# Fitting a nanobody to an Acinetobacter DUF2314 protein

How can one binder satisfy a surface that mixes charges, oily side chains and exposed backbone? The site on this DUF2314 domain-containing protein from Acinetobacter has all three, and covering a polar group costs energy unless the binder replaces the water it displaces.

Target sequence: MYSLLDCIAQNNEHPTTFHIPDAEDIAQLKVGDFAKIVFLYDETVHTPHGVPVNSERMWIKITEINNSEFKGELDNEPNNKKLSLGMDIKFETKHICNVNFN

Starting nanobody: QVQLVETGGGSVQAGDSLTLSCAASERIFSFDELGWYRQVPGKEREPVAALFLGIGSTNYADSVEGRFTISRDNAKNTMYLRMSSLKPEDTAVYYCAADRYLPRGKKEYYWGQGTQVTVSS

The two are predicted to dock like this:
């Protein structure tokens, strides 16, 4: 099981070490662009050559935008095998920690 | 290309403290995971500590828990491994590492060249 980090809340608590995009950059996102999301795991997940992880920060290719709500497809191969490349992910503006325009 | 360079290694006595530094040629916050690994000759490289930049969480190998601390200074583009209560078993070459996910299915990994830590009893 997983949840998504509220990146606005995280930035408020850790402003010098956790960054979020400007509101203008988020407002410019379109279908086909990418948003970076932090996945939080209930259990630690083993990695091939590292310490176990309880989160992964991965890119989503946006497929739908409706105001502050987004849908997209997981664009990286996760270490958590309950997730998969291309999996549909729903998220909100508050979950975005980075953007990349296609 | 991204370069990571370790400094701060050396010879110390059991019980001493030592801090390793890893300077990056890019901004530290462009990575998703920062880590320290170590290798004793003839053995596989093993993970020591990791810092996950999403939530700022850290994890440590059982053998170093409570003694080592990974940290970073974004302004200096440097990560650190503070080692206290050092034991002869901590003798190894220490490597810093960084990785990140990129859009379009990419992931990049980077390693430093290593710095020797020797702990005498």
């Amino acid at each position: 099981m997983y949840s998504l980090l509220d990146c606005i809340a995280q930035n408020n608590e850790h402003p010098t070490t956790f960054h979020i995009p400007d509101a203008e950059d988020i407002a410019q996102l379109k279908v086909g662009d990418f948003a970076k999301i932090v996945f939080l795991y209930d259990e630690t997940v083993h990695t091939p050559h590292g310490v176990p992880v309880n989160s992964e920060r991965m890119w989503i290719k946006i497929t739908e935008i409706n105001n502050s709500e987004f849908k997209g497809e997981l664009d990286n191969e996760p270490n958590n095998k309950k997730l998969s490349l291309g999996m549909d992910i729903k998220f909100e503006t508050k979950h975005i920690c980075n953007v990349n325009f296609n | 290309q991204v370069q990571l360079v370790e400094t701060g290694g050396g010879s110390v006595q059991a019980g001493d403290s030592l801090t390793l530094s890893c300077a990056a040629s890019e901004r530290i916050f462009s990575f998703d995971e920062l880590g320290w690994y170590r290798q004793v000759p003839g053995k596989e490289r093993e993970p020591v500590a990791a810092l996950f930049l999403g939530i700022g969480s850290t994890n440590y190998a059982d053998s170093v828990e409570g003694r080592f601390t990974i940290s970073r200074d974004n302004a200096k583009n440097t990560m650190y491994l503070r080692m206290s209560s050092l034991k002869p078993e901590d003798t190894a070459v220490y490597y810093c590492a960084a990785d990140r996910y990129l859009p379009r299915g990419k992931k990049e990994y980077y390693w430093g060249q290593g710095t020797q830590v020797t702990v005498s009893s």

All structures and binding outcomes here are computed, not measured. Residues are numbered sequentially along each chain, without an antibody numbering scheme. Every trial makes replacements in the binder and is compared with the parent, the best design so far.

## Where CDR1 and CDR2 meet the target

Trial 1. True or false: F31D, in CDR1, is predicted to outperform the parent.

Result: False, it is predicted to underperform. Binder Phe31 hydrogen-bonds through its backbone to target Arg57. Asp31 instead forms a salt bridge with target Lys36 and a hydrogen bond with Asn98, but neighbouring binder Asp32 loses its bridges to Lys36 and Arg57. The new acid seems to displace a better-placed one.

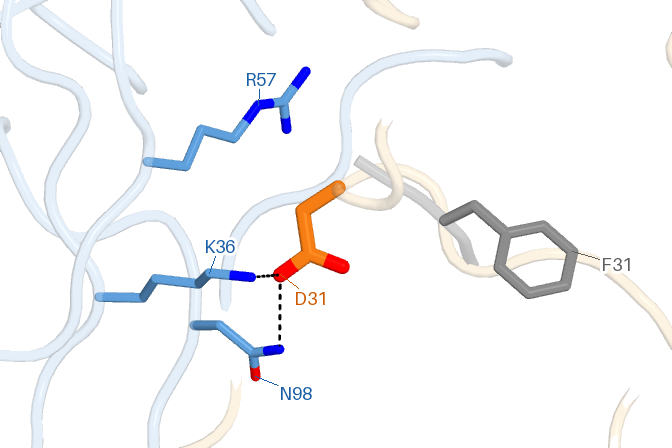
F31D near target Lys36, Arg57 and Asn98, with the old binder laid onto the new pose (old side chain gray, new orange, target residues blue). Dashes in these pictures mark polar contacts in a single prediction; the text counts only contacts that most of the models share.

Trial 2. Can F52L, in CDR2, be regarded as beneficial for predicted binding?

Result: Yes, it is predicted to be beneficial, and it becomes the parent. Both side chains rest against target Val53. Binder Ser57 gains a hydrogen bond to target Asn54, while binder Arg72 leaves target Thr17. The smaller leucine may let the loop settle differently while keeping its hydrophobic contact.

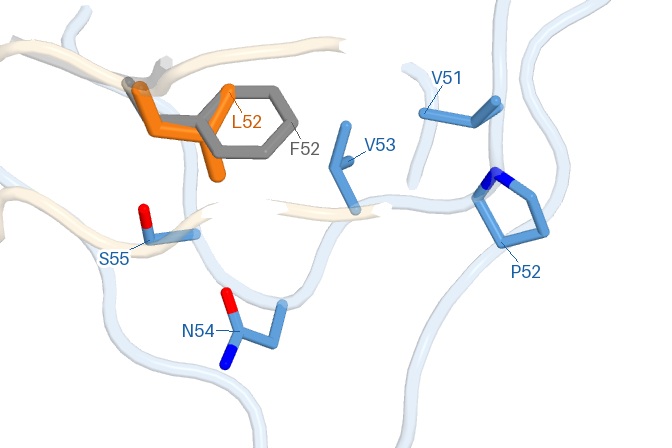
F52L beside target Val51 through Ser55.

Trial 3. Is Y101A, in CDR3, predicted to bind less well than the parent?

Result: No, comparable binding is predicted, so the parent stays. Alanine gives up the tyrosine's hydrogen bond to target Glu56 and its packing against Met58 and Asn76. The backbone bonds to target Lys36 and Trp59 survive, suggesting that the main chain matters more here than the ring.

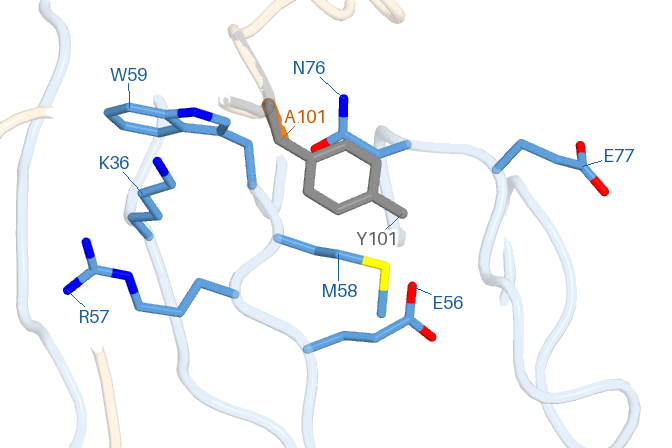
Y101A among target Lys36, Glu56, Met58, Trp59 and Asn76.

Trial 4. True or false: I55T, in CDR2, is expected to bind better than the parent.

Result: False, the two are expected to tie, and the parent is kept. Binder Ile55 lies against target Ser55, whereas the smaller, more polar threonine only grazes Gln10, Val38, Leu40 and Ser55. This packing appears dispensable.

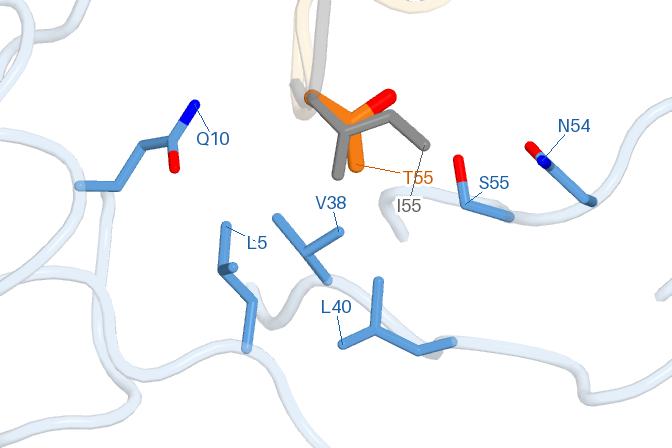
I55T near target Gln10, Val38, Leu40 and Ser55.

## The target's Phe34 face

Trial 5. Can F29D+I55T+P103V+R104Y be regarded as helpful?

Result: Yes, better binding is predicted, and all four replacements enter the parent. In CDR3, Val103 takes over proline's contacts with target Phe34, Trp59 and Asn100. Tyr104 keeps arginine's contacts with target Phe34, Asp75 and Asn102, though not its hydrogen bond to Asn100. Binder Asp29 only brushes target His19, Thr55 remains loosely engaged, and framework Tyr37 and Trp111 gain packing on target Val51 and His49, respectively. An aromatic ring may suit Phe34, but no single replacement can take the credit.

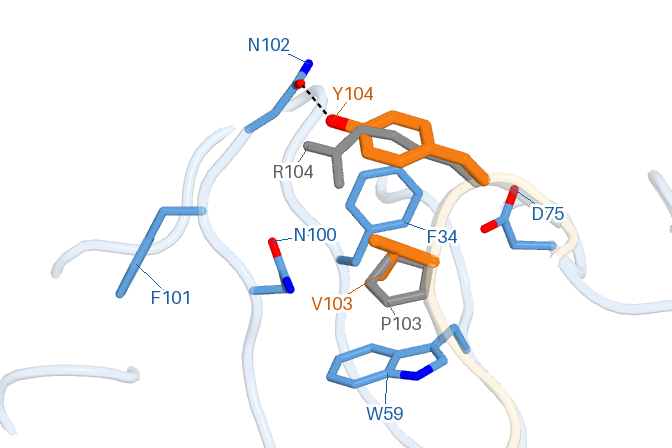
R104Y and P103V near target Phe34, Trp59, Asp75, Asn100 and Asn102.

Trial 6. Is L52F+T55I+V103P+Y104R expected to bind less well than the parent?

Result: Yes, weaker binding is expected. This is the starting design with only F29D retained, so that replacement alone does not reproduce the gains. Binder positions 103 and 104 keep their partners, Phe52 adds target Val51, and Ile55 reaches target Leu5. Binder Tyr37, however, loses its packing on target His49 and Val51, which may contribute.

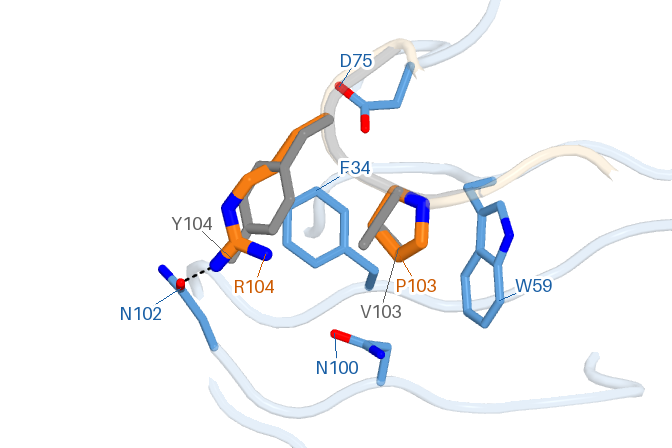
V103P and Y104R near target Phe34, Trp59, Asp75 and Asn102.

## Around target Lys36, Arg57 and Asp75

Trial 7. True or false: D32W, in CDR1, is predicted to outperform the parent.

Result: False, it is predicted to do far worse, and the variant cannot be placed reliably on the target. Binder Asp32 pairs with both target Lys36 and Arg57. Tryptophan removes that negative charge and adds considerable bulk, either of which could undo the fit.

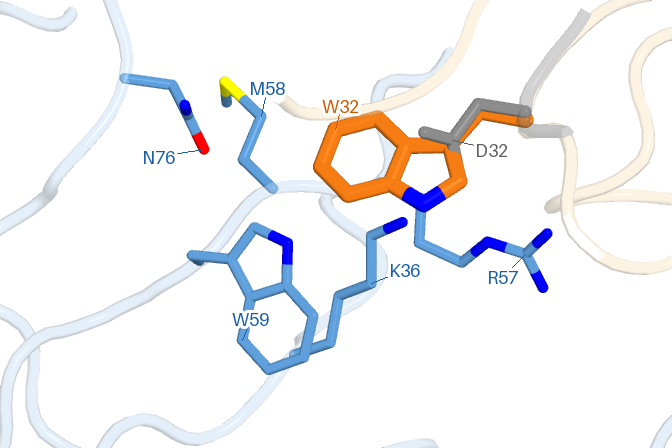
D32W near target Lys36 and Arg57, with the variant laid onto the earlier design's pose.

Trial 8. Can D29W+D32Y+Y101H+Y104I be regarded as beneficial?

Result: No, it is predicted to be strongly detrimental, and the binder adopts a different pose. Its Trp29 now occupies the target's Phe34, Trp59 and Asn100 patch, formerly held by CDR3. Binder Tyr32 and His101 find no lasting partner, and Ile104 merely skims target Arg57. Losing the Asp32 salt bridges is a plausible cause, though not an isolated one.

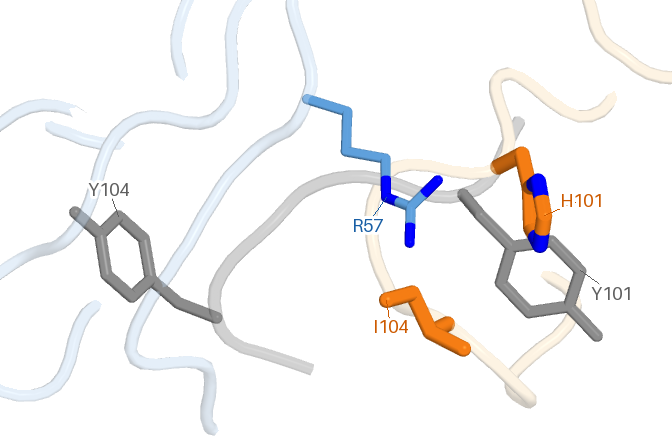
Y101H and Y104I with target Arg57, the old binder laid onto the new pose.

Trial 9. Is weaker binding predicted for L52G+L53S+N59L+G105S?

Result: Yes, much weaker binding is predicted. Binder Gly52 no longer covers target Val53, and Leu59 packs against target Pro52 and Val53 but lacks asparagine's hydrogen bond to the Pro52 backbone. Binder Ser53 and Ser105 add hydrogen bonds to target Arg57 and Asp75, respectively. These apparently cannot repay the losses in CDR2, which glycine may also make floppier.

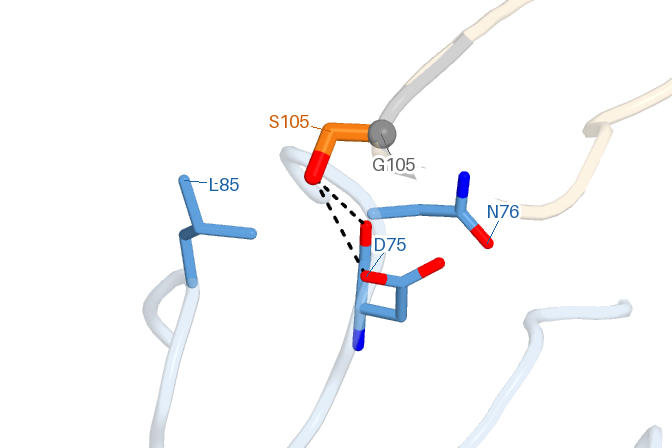
G105S near target Asp75, Asn76 and Leu85.

Trial 10. True or false: D32T+N59S+L102N+Y104S is expected to beat the parent.

Result: False, it is expected to fall far short, and no trustworthy pose emerges. In the parent, these positions engage target Lys36, Arg57, Pro52, Asn76 and Phe34, among others. Threonine is small, so the lost charge at binder position 32 becomes a stronger suspect than bulk, although the other replacements cloud the comparison.

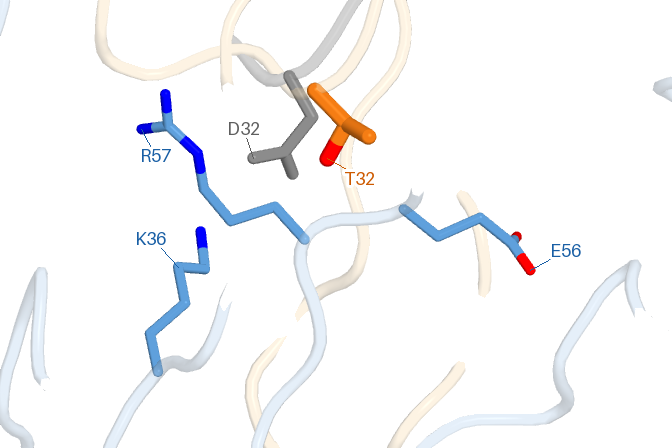
D32T near target Lys36, Glu56 and Arg57.

Trial 11. Can S57L+N59H+Y101F+G105S be regarded as an advantage?

Result: No, it is predicted to be inconsequential, and the parent stands. Binder Phe101 keeps its backbone bonds and packing but loses the bonds to target Glu56 and Glu77. His59 still touches target Pro52 without hydrogen-bonding to it, Leu57 stays marginal, and Ser105 again adds bonds to target Asp75. Losses and gains may cancel, but this suggests that G105S is not the main problem in trial 9.

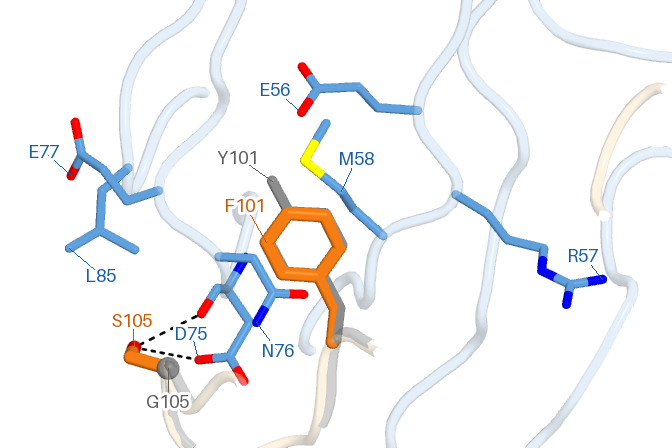
Y101F and G105S near target Glu56, Met58, Asp75, Asn76 and Glu77.

Trial 12. Is L53A+S57T+L102Y+G105T expected to bind less well than the parent?

Result: Yes, weaker binding is expected. Binder positions 53 and 57 stay at the fringe, Tyr102 keeps the backbone bond to target Asn76, and Thr105 keeps its bonds to target Asp75 while adding packing there and on Leu85. The contacts do not explain the decline.

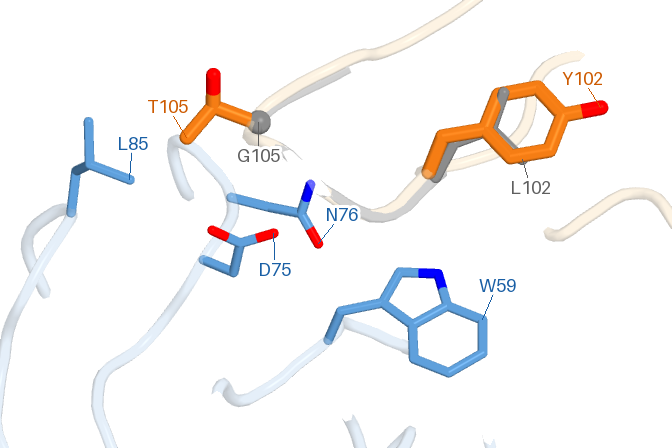
G105T and L102Y near target Trp59, Asp75, Asn76 and Leu85.

## The target's His49 to Val53 stretch and the CDR3 loop

Trial 13. True or false: D99F+V103P+K106R+Y109L, all in CDR3, is predicted to outperform the parent.

Result: False, a tie is predicted, so nothing is carried forward. Binder Phe99 gains packing on target His49, while Leu109 nearly lets go of it and Trp111 loses it, perhaps an even exchange of rings. Binder Pro103 covers the same patch as valine, and Arg106 preserves the backbone bond to target Asn76.

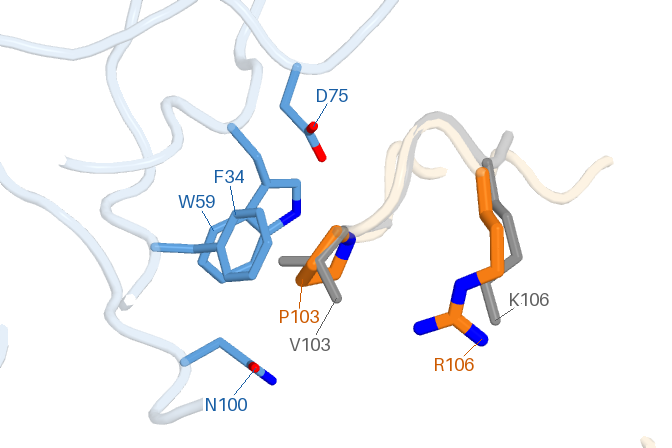
V103P and K106R near target Phe34, Trp59, Asp75 and Asn100.

Trial 14. Can L52F alone be regarded as beneficial?

Result: No, it is predicted to make little difference, and leucine stays. Phenylalanine touches target Val51 as well as Val53, but binder Asn59 loses its bond to the target's Pro52 backbone. Leucine's advantage in trial 2 therefore seems to depend on the rest of the binder.

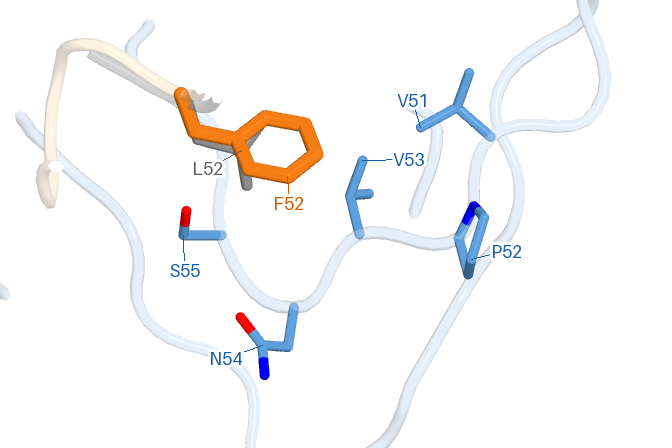
L52F beside target Val51 through Ser55.

Trial 15. Is weaker binding predicted for D29T+L53Y+N59L+Y109F?

Result: Yes, weaker binding is predicted. Binder Tyr53 gains a bond to the target's Thr17 backbone and packs against Phe18 and Arg57, while Thr29 remains peripheral. Phe109 still meets target His49, but binder Trp111 does not. As in trial 9, Leu59 trades a hydrogen bond for packing. That could contribute, although His59 loses the same bond in a variant that ties.

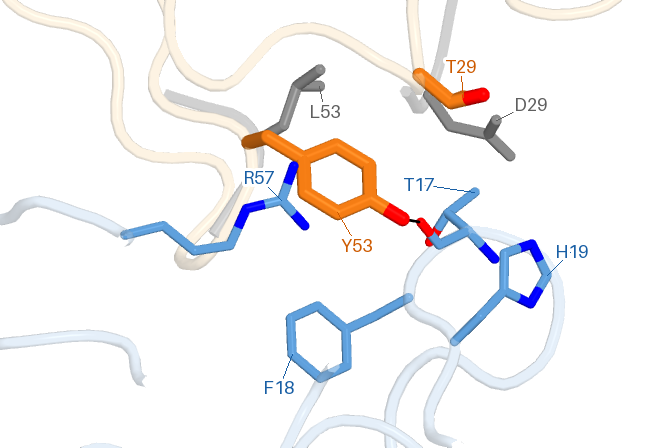
L53Y and D29T near target Thr17, Phe18, His19 and Arg57.

Trial 16. True or false: R27L+Y101K+V103F+K106S is expected to outperform the parent.

Result: False, it is expected to do far worse. Binder Lys101 forms a salt bridge with target Glu56, Phe103 and Ser106 keep their predecessors' partners, and Leu27 loses only a glancing touch on target His19. The contacts offer no clear cause. Lysine might be repelled by target Lys36 and Arg57, or phenylalanine might crowd its patch.

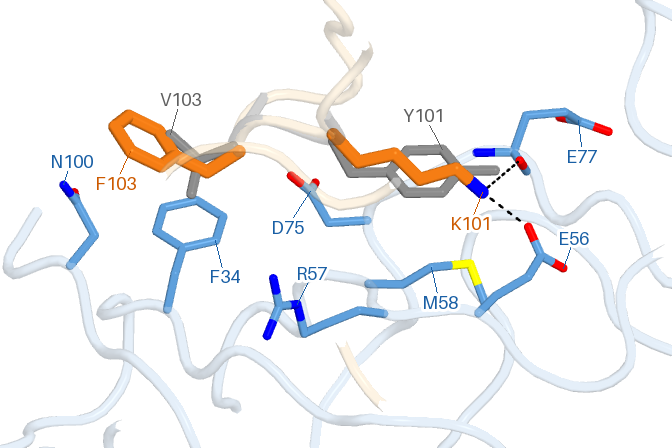
Y101K and V103F near target Phe34, Glu56, Arg57, Met58 and Asn100.

## What this target wants

The best design is the one from trial 5, carrying F29D+F52L+I55T+P103V+R104Y. It has a confidently modelled interface and is predicted to bind far better than the starting nanobody.

Final nanobody: QVQLVETGGGSVQAGDSLTLSCAASERIDSFDELGWYRQVPGKEREPVAALLLGTGSTNYADSVEGRFTISRDNAKNTMYLRMSSLKPEDTAVYYCAADRYLVYGKKEYYWGQGTQVTVSS

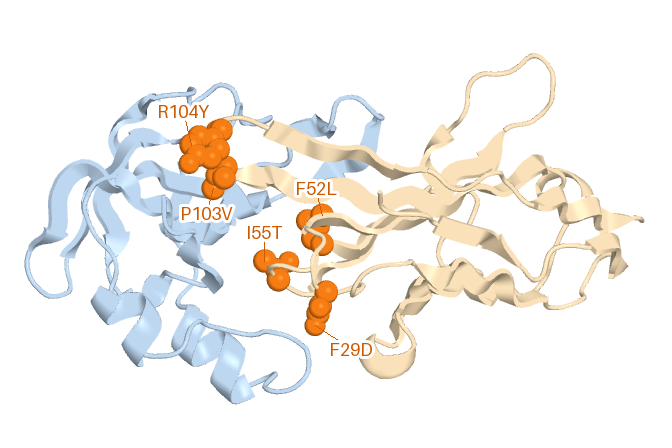
The final complex, with the target pale blue, the binder pale orange and side chains that differ from the start as orange spheres.

The predictions favor, most clearly, an aspartate at binder position 32 that bridges target Lys36 and Arg57. They also favor a CDR3 whose backbone, at positions 101, 102 and 104 to 106, hydrogen-bonds to target Lys36, Trp59, Asp75 and Asn76. The tyrosine ring at 101 appears optional.

Over target Phe34, the favored design has a compact nonpolar residue at binder position 103, valine or proline, beside Tyr104, though neither position is tested alone. Leucine or phenylalanine at binder position 52 covers target Val53, binder Asn59 meets target Pro52, and the binder's Tyr37, Tyr109 and Trp111 gather around target His49.

The predictions argue against replacing binder Asp32 or putting a competing acid at 31. More tentatively, they disfavor glycine at 52, leucine at 59, and lysine at 101 together with a bulky residue at 103. An added hydrogen bond or salt bridge is not, by itself, a sign of better predicted binding.